The binder covered a patch of the UPF0179 protein DRJ33_06715, from a Candidatus Verstraetearchaeota archaeon, where an exposed strand edge ran beside aromatic and aliphatic side chains, flanked by charged helix and loop residues. All structures and effects on binding described here were computed predictions, not laboratory measurements.

The target sequence was: MTPMAKKVLTLIGVRQARVGYKFVFERLLPECKLCDLYQVCMESLEPGRVYVVIGVRDIFHSCPIHEKGVRVVEVQEAEVEATVKPQFAVEGGIITFNPIKCENANCPYASLCMPIGLRPGDKCKIVKVGERIKGSPCGLSLVRVLLQKV

The 94-residue minibinder began as: MEEVVDLLIEAMKKEGVKPDFAEDALYNFTAEELELIYEALAKKYPDKLKKKKIKKKIIKFSKASQVARPILTSSQQKIVKNYLDSLVKKKKNQ

A model of the two together, with the target as the first chain:
């Protein structure tokens, strides 16, 4: 799979329109439903997913929310850092994502166990295997990985 | 909010924070935190930040961040928190 096969055109604020900018698309705004660009701007993206800007176009439009307007960009779903059990931590492997619910509110790894941008059941490729996490408050042996949804 | 964003970028540059990160930081502040930042900057630049309807602009800006919110690293989040704390301490020392 190549980044070009998953490329999506959308619009984001001019101040945010740079290659490498990562963002979570949170929700569709009702105020924007009257905008002629609503389909390309809001409906092109899935709420709860993390995107990265991979290209910027010289096409601008006014926007009721962004004071300096919006700019057309090319995005794709970003790679997401997460934890997995050691038996699944194989570079190149395909896994079904299952979040690891953290029972300790002060756990420093909570954002890796329940990362933004992935949902239970997502098929993901392990792009990179990182460090083992030992001594977590939950007592689980976990491995830090970089996931790409497929 | 553009005047507030520009002043925040300039203020963060003077405090040694990298300017391209400063704007992303604003999208990660709550509306309450943005009000605190605004109050601190209005004291420093009273001729530039006395515009009416600043609460409405902060709410509008917060809605934009609810659509597309930048992802910051843990170290970047610490820099943002330290800047806010520094701004509060500077206000306290005045």
């Amino acid at each position: 799979m190549t980044p070009m096969a998953k490329k999506v055109l959308t619009l984001i604020g001019v101040r945010q329109a740079r290659v490498g900018y990562k963002f979570v698309f949170e929700r569709l705004l009702p105020e924007c439903k009257l905008c002629d660009l609503y389909q390309v701007c809001m409906e092109s993206l899935e709420p709860g997913r993390v995107y990265v800007v991979i290209g910027v176009r010289d096409i601008f439009h006014s926007c009721p929310i962004h004071e300096k307007g919006v700019r057309v960009v090319e995005v794709q779903e970003a790679e997401v850092e997460a934890t997995v059990k050691p038996q699944f931590a194989v570079e190149g492997g395909i896994i079904t994502f299952n979040p690891i619910k953290c029972e300790n509110a002060n756990c420093p790894y909570a954002s890796l166990c329940m990362p933004i941008g992935l949902r239970p059941g997502d098929k993901c490729k392990i792009v990179k295997v990182g460090e083992r996490i030992k001594g977590s408050p939950c007592g689980l042996s976990l491995v830090r990985v970089l996931l790409q949804k497929v | 909010m553009e005047e507030v964003v520009d002043l925040l970028i300039e203020a963060m540059k003077k405090e040694g924070v990298k300017p391209d990160f400063a704007e992303d930081a604003l999208y990660n502040f709550t509306a309450e935190e943005l009000e605190l930042i605004y109050e601190a900057l209005a004291k420093k630049y009273p001729d530039k930040l006395k515009k009416k309807k600043i609460k409405k602009k902060i709410i509008k800006f917060s809605k934009a961040s609810q659509v597309a919110r930048p992802i910051l690293t843990s170290s970047q989040q610490k820099i943002v928190k330290n800047y806010l704390d520094s701004l509060v301490k500077k206000k306290k020392n005045q």

Its first two helices met the target's Arg15, Gln16 and Arg18, its fourth helix lay against Leu29, Ile65 and His66, and the following loop paired its backbone with the target strand at Lys22 and Val24. Each trial edited the best design so far, termed the parent sequence.

The first trial, V5W+D24W, replaced the binder's Val5, which rested against target Arg15 from the first helix, and Asp24, which formed a salt bridge with target Arg18 from the second. The change seemed to hurt predicted binding. The variant could not be placed reliably on the target, so crowding by the indole rings and loss of the charge pair remained only possible explanations.

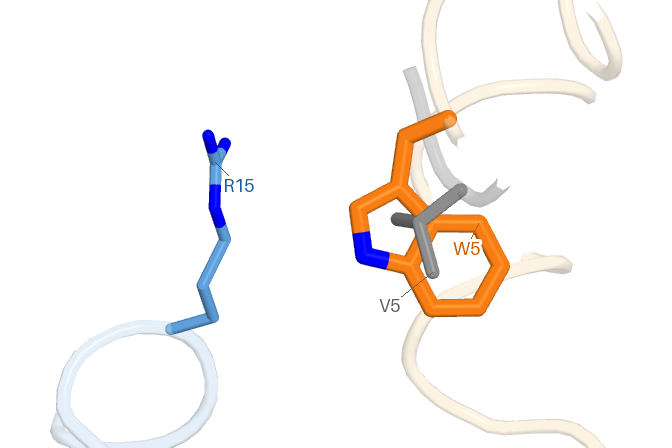
V5W is shown beside target Arg15, with the old side chain gray, the new one orange and the target blue. The close-ups each come from a single predicted structure, whose polar contacts are dashed; a bond that most other predictions lack is treated as absent in the text.

E2W+E23I removed two binder glutamates that both paired with target Arg15: Glu2, in the opening loop, which also touched target Glu67 and Lys68, and Glu23, in the second helix. With these edits, the complex was predicted to be about as stable as before. Trp2 lay against Lys68 and Ile23 against Arg15, suggesting that the salt bridges were dispensable or that nonpolar contact made up for them. The parent sequence was retained.

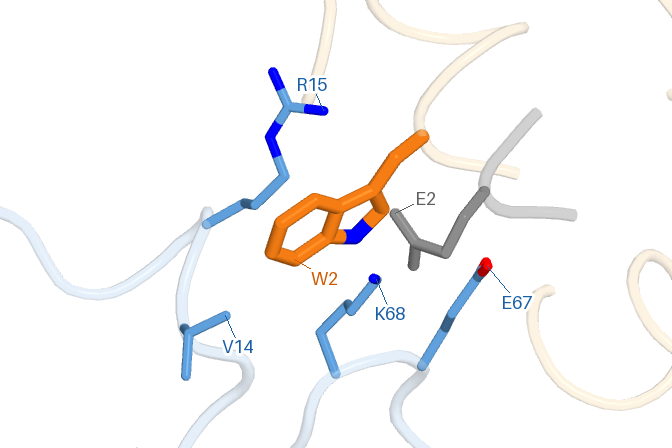
E2W is shown with target Val14, Arg15, Glu67 and Lys68.

E2D+K57Q shortened the same Glu2 and neutralized Lys57, a fourth-helix residue that grazed target Glu67. The binder was expected to hold on about as tightly as the parent sequence, and the edits were not kept. Asp2 still paired with target Arg15 but sat near the like charge of Glu67, while Gln57 made no lasting contact. Little of importance appeared to have been exchanged.

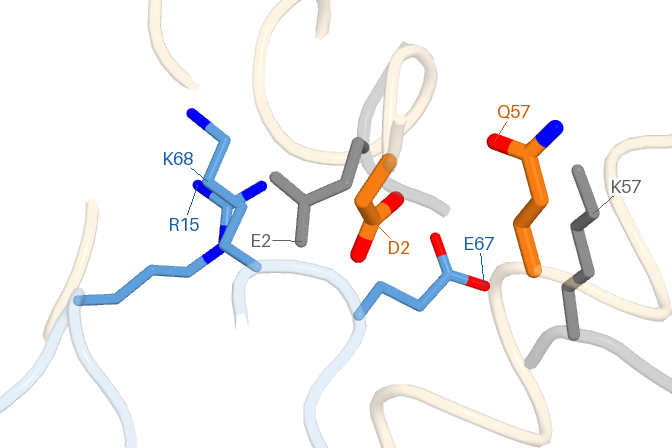
E2D+K57Q is shown with target Arg15, Glu67 and Lys68.

K60Y+R69E altered the binder's fourth helix and the loop after it. Lys60 had touched target Ile65 and hydrogen-bonded to the Pro64 backbone, while Arg69 had paired backbones with target Val24 and formed a salt bridge with Glu26. The model estimated that binding was greatly diminished, and it gave no dependable placement. Repulsion between Glu69 and the target's Glu26 was plausible, but could not be separated from the effect of Tyr60.

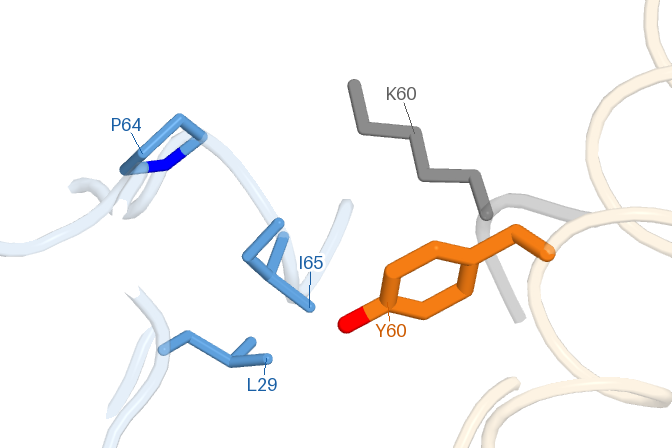
K60Y is shown with target Leu29, Pro64 and Ile65.

K63E+A64I changed neighbors in the fourth helix, where Lys63 paired with target Glu31 and Ala64 sat against target His66. In the prediction, this appeared to weaken binding. The bound arrangement was uncertain, although an acid facing Glu31 or a branched side chain in an alanine's space could each have been responsible.

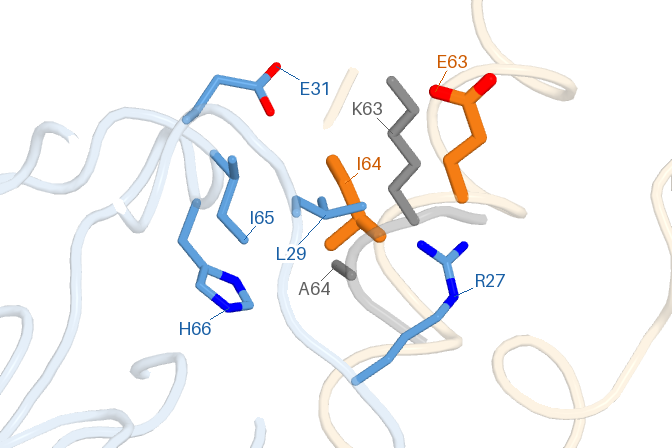
K63E+A64I is shown with target Glu31, Ile65 and His66.

D20W+R69F put aromatic rings at two binder loop positions, replacing Asp20, which had no regular partner, and Arg69, which engaged target Val24 and Glu26. The resulting complex was predicted to be less stable, with no well-defined geometry. Phenylalanine could not have supplied a positive charge to Glu26, which may have contributed.

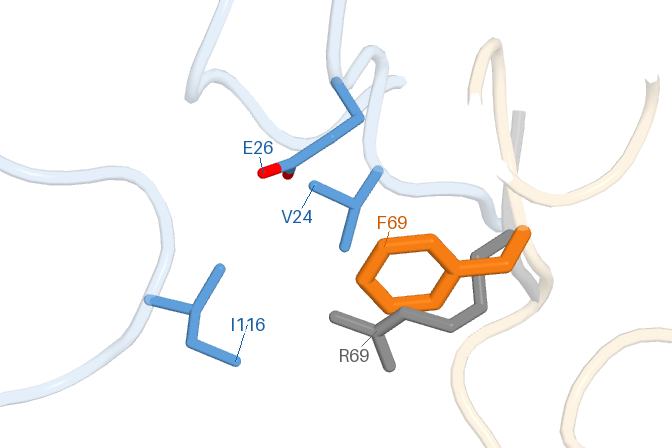
R69F is shown with target Val24, Glu26 and Ile116.

E3W+Q66L replaced Glu3, which lay in the binder's opening loop without steady contact, and Gln66, which hydrogen-bonded to target Arg27 from the fourth helix. Afterward, the binder was predicted to grip more tightly than the parent sequence, and both edits were carried forward. Trp3 settled against target Arg15, Glu67 and Lys68. Leu66 met target Glu26 and Leu29 and took over a backbone hydrogen bond to Glu26 from the binder's Val67, while binder Lys63 gained packing against target Glu31. Both new side chains probably covered nonpolar surface, including the carbon stems of charged residues, but neither could be credited alone.

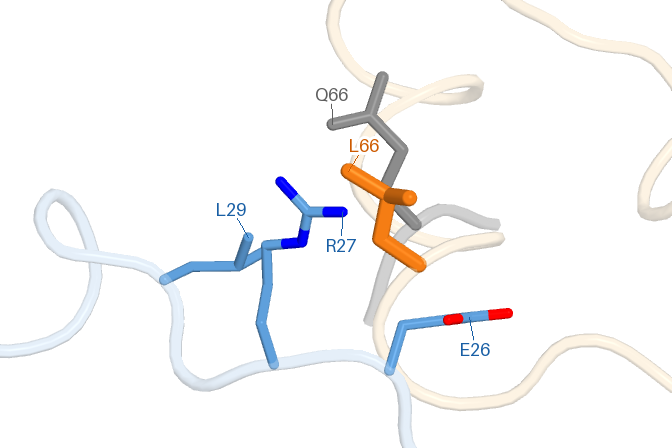
Q66L is shown with target Glu26, Arg27 and Leu29.

E2D+L66Y shortened binder Glu2, which now only brushed target Glu67, and exchanged the leucine lying on target Glu26 and Leu29 for tyrosine. The model estimated that binding declined. Asp2 paired with target Lys68 but approached the acidic Glu67, and Tyr66 kept the backbone bond while resting on Arg27 and Leu29. The earlier tolerance of E2D pointed tentatively to a poorer fit of the ring, although the aspartate's surroundings had also changed.

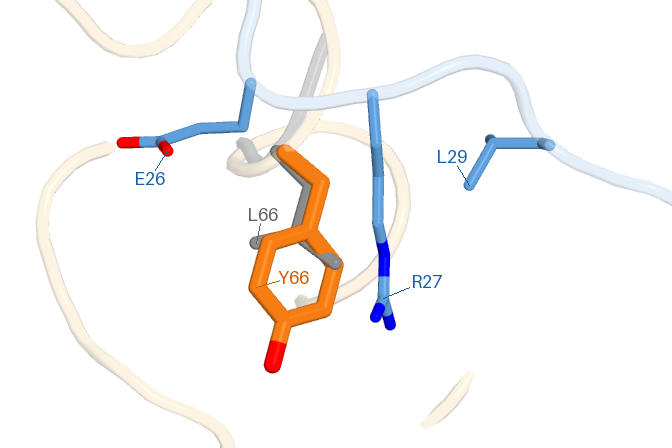
L66Y is shown with target Glu26, Arg27 and Leu29.

N28Q+I71V lengthened Asn28, a second-helix residue with no consistent contact, and trimmed Ile71, a binder loop residue nestled among target Lys22, Phe23, Val24 and Val50. The change seemed detrimental to modelled binding. Gln28 remained unengaged, while Val71 kept its backbone bond to Lys22 but no longer reached Val24 or Val50. Incomplete filling of this hydrophobic patch was the likeliest cause.

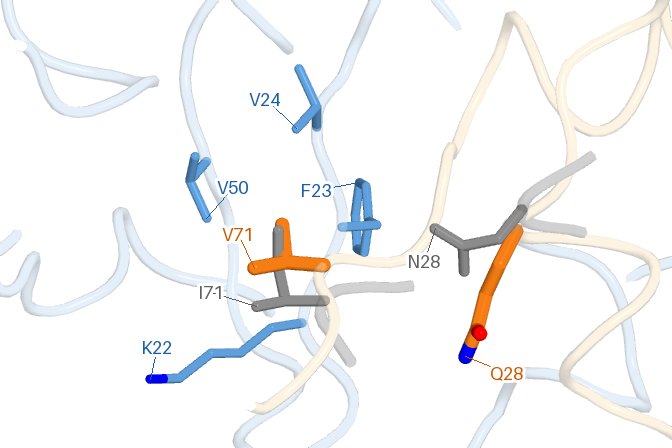
N28Q+I71V is shown with target Lys22, Phe23, Val24 and Val50.

P19L+S65A edited two binder residues without steady target contacts, Pro19 in a loop and Ser65 in the fourth helix. With this pair, the complex was predicted to be far more stable, and the variant became the parent sequence. Neither new residue engaged the target consistently, so direct contacts did not explain the gain. Alanine may have steadied the helix, or removing proline may have let the loop settle differently.

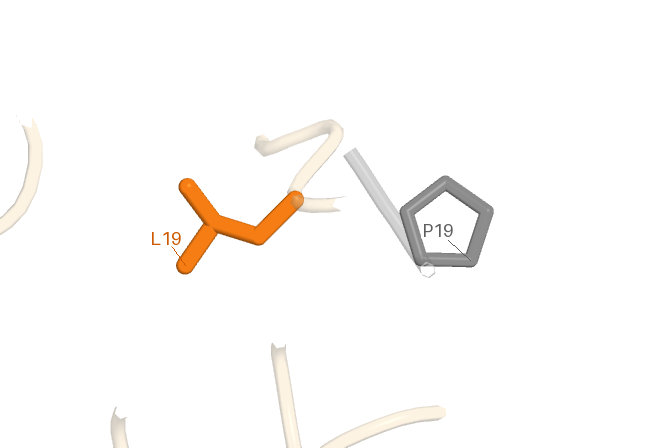
P19L is shown with no target residue close enough to be drawn.

W3D+R69L removed the binder's indole from target Arg15, Glu67 and Lys68, and its arginine from target Val24 and Glu26. The variant was expected to hold on much more loosely than the parent sequence. No trustworthy placement emerged, but the edits presumably sacrificed both a broad packing surface and a salt bridge.

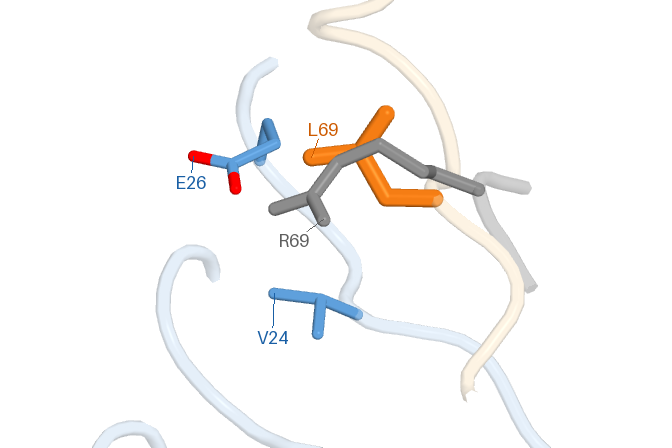
R69L is shown with target Val24 and Glu26.

Y27M+A68L changed two binder residues that met target Gln16, Tyr27 by packing from the second helix and Ala68 through a backbone hydrogen bond from the loop. By the model's estimate, binding was reduced. Met27 still touched Gln16, whereas Leu68 lost its bond and lay against target Ile12 and Phe23. Although contacts appeared elsewhere, binder Leu66 lost its hold on target Glu26 and Leu29, suggesting that added bulk had displaced the end of the helix.

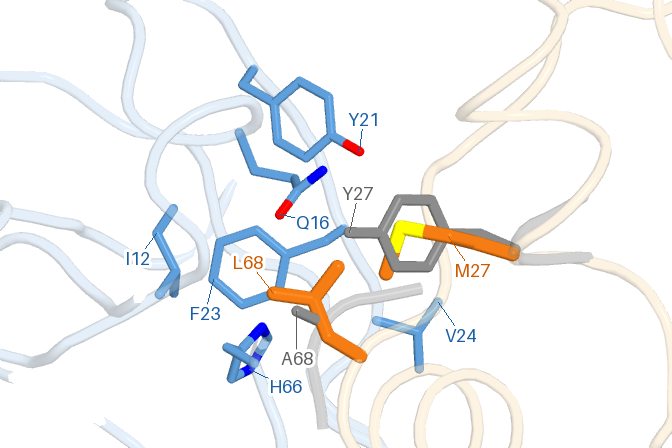
Y27M+A68L is shown with target Ile12, Gln16, Tyr21 and Phe23.

A64L+I71W enlarged the binder's Ala64, beside target His66, and Ile71, which now touched target Lys22, Val24 and Val50. The change appeared to harm predicted binding severely. Trp71 kept the same partners and Leu64 additionally reached target Ile65. However, binder Lys63 left Ile65, and binder Leu66 left target Leu29 and ceded its backbone bond to its neighbor Val67. One or both larger side chains may have pushed the helix out of position.

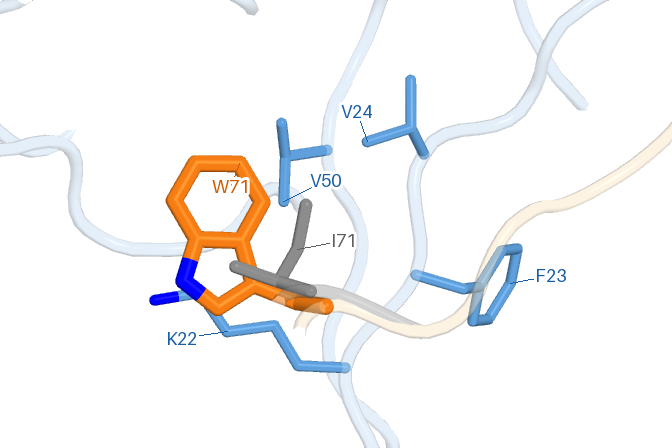
I71W is shown with target Lys22, Phe23, Val24 and Val50.

W3Q+A64N substituted amides for binder Trp3, on target Arg15, Glu67 and Lys68, and Ala64, on target His66. Given these edits, the computed complex was far less stable and its geometry was unresolved. Glutamine lacked the indole's flat face, and asparagine, like isoleucine and leucine before it, may have been too large for position 64.

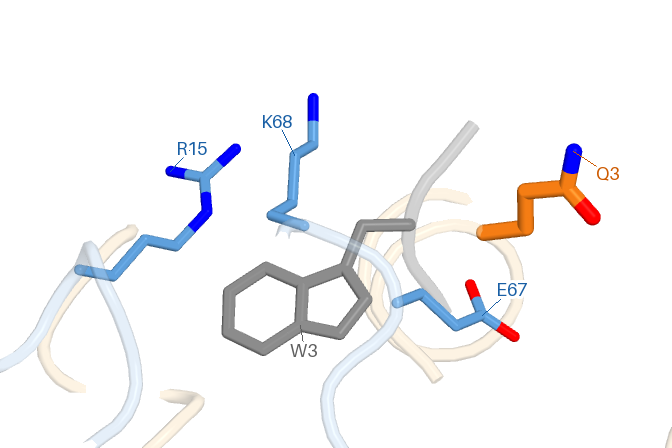
W3Q is shown with target Arg15, Glu67 and Lys68.

W3E+A68T returned that same tryptophan to glutamate and placed threonine at binder Ala68, whose backbone bonded to target Gln16. The binder was then predicted to grip far more loosely than the parent sequence. Thr68 hydrogen-bonded to target Gln16 and Tyr21 and touched Phe23, but Glu3 found no stable partner, and binder Lys57 and Lys63 lost packing contacts. Loss of the indole was a likely cause, although the threonine may also have shifted the fit.

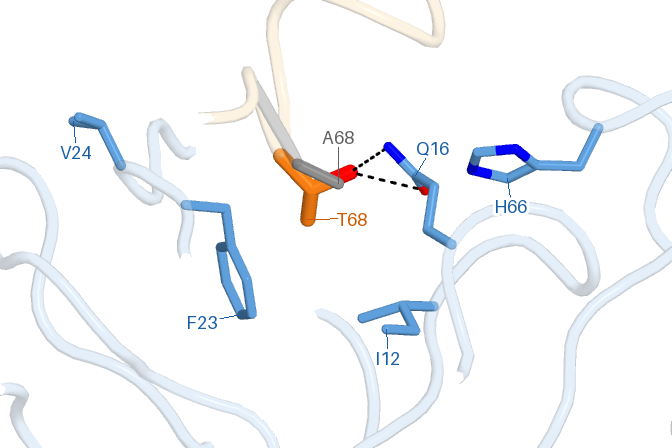
A68T is shown with target Ile12, Gln16 and Phe23.

E23I+K60W replaced binder Glu23, paired with target Arg15, and Lys60, which now only skimmed target Pro64 and Ile65. The model estimated a large fall in binding. Ile23 made no lasting contact, and Trp60 lay on target Glu31 and Ile65, while binder Lys63 and Leu66 lost their packing against Ile65 and Leu29, respectively. Because E23I had been tolerated in an earlier background, intrusion by the tryptophan seemed the more probable explanation.

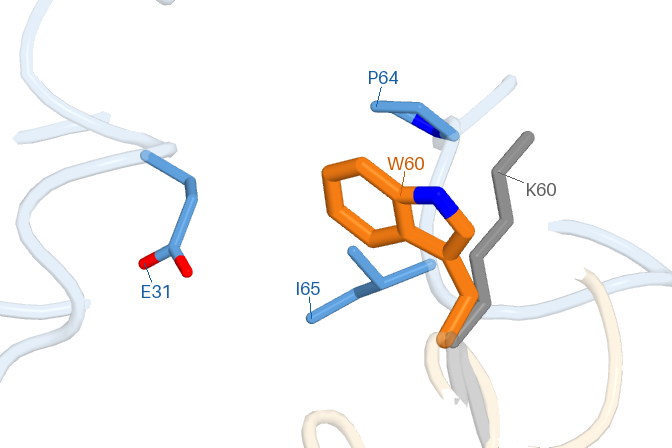
K60W is shown with target Glu31, Pro64 and Ile65.

L66K+R69L changed binder Leu66, which now rested on target Arg27 and Leu29, and Arg69, the partner of target Val24 and Glu26. The change seemed to damage predicted binding badly, and the variant could not be positioned with confidence. Lysine would have brought a like charge toward Arg27, while leucine would have forfeited the salt bridge to Glu26.

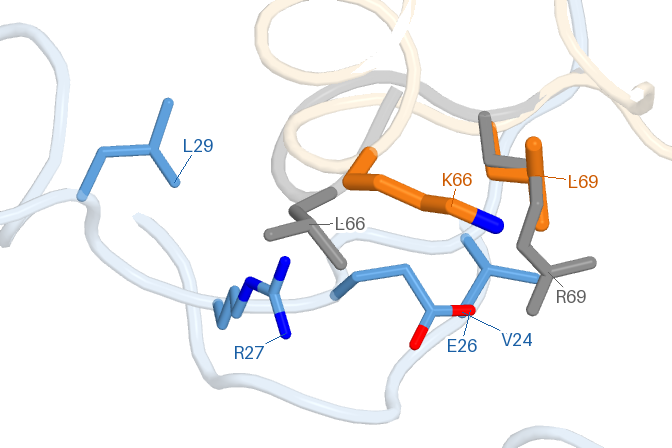
L66K+R69L is shown with target Val24, Glu26, Arg27 and Leu29.

The best design overall carried E3W+P19L+S65A+Q66L, had a confidently modelled interface, and was predicted to bind far better than the starting design.

Its sequence was: MEWVVDLLIEAMKKEGVKLDFAEDALYNFTAEELELIYEALAKKYPDKLKKKKIKKKIIKFSKAALVARPILTSSQQKIVKNYLDSLVKKKKNQ

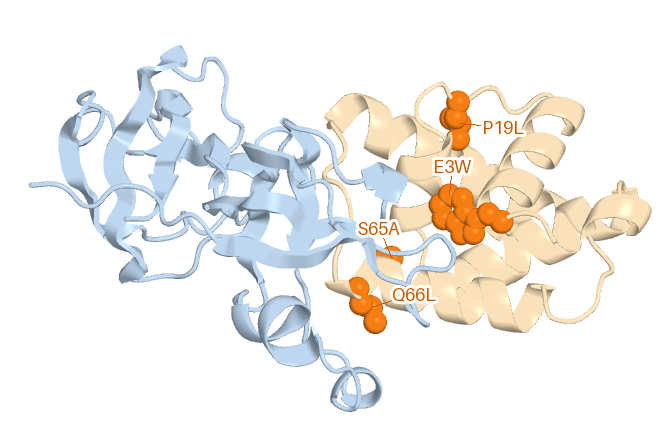
The whole complex is shown with the target pale blue, the binder pale orange and the side chains that differ from the start as orange spheres.

Because edits always came in pairs, preferences at single positions remained inferences. The predictions favored a binder whose residues 66 to 71 followed the target's strand edge, with backbone hydrogen bonds to Glu26, Val24 and Lys22. Along this stretch they favored leucine at 66 against target Leu29, arginine at 69 opposite Glu26, and isoleucine at 71 reaching Val24 and Val50. The unedited Val67 and Pro70 added hydrophobic contact with target Phe25, Met42 and Tyr21. Elsewhere they favored a broad aromatic residue at binder position 3 across target Arg15, Glu67 and Lys68, lysine at 63 near target Glu31, small residues at 64 and 68, and the Leu19 and Ala65 pair outside the direct contacts. They disfavored removing the charge at 69, making position 3 polar, shrinking or enlarging residue 71, and adding bulk at 60, 64 or 68, where new contacts tended to come at the expense of existing ones.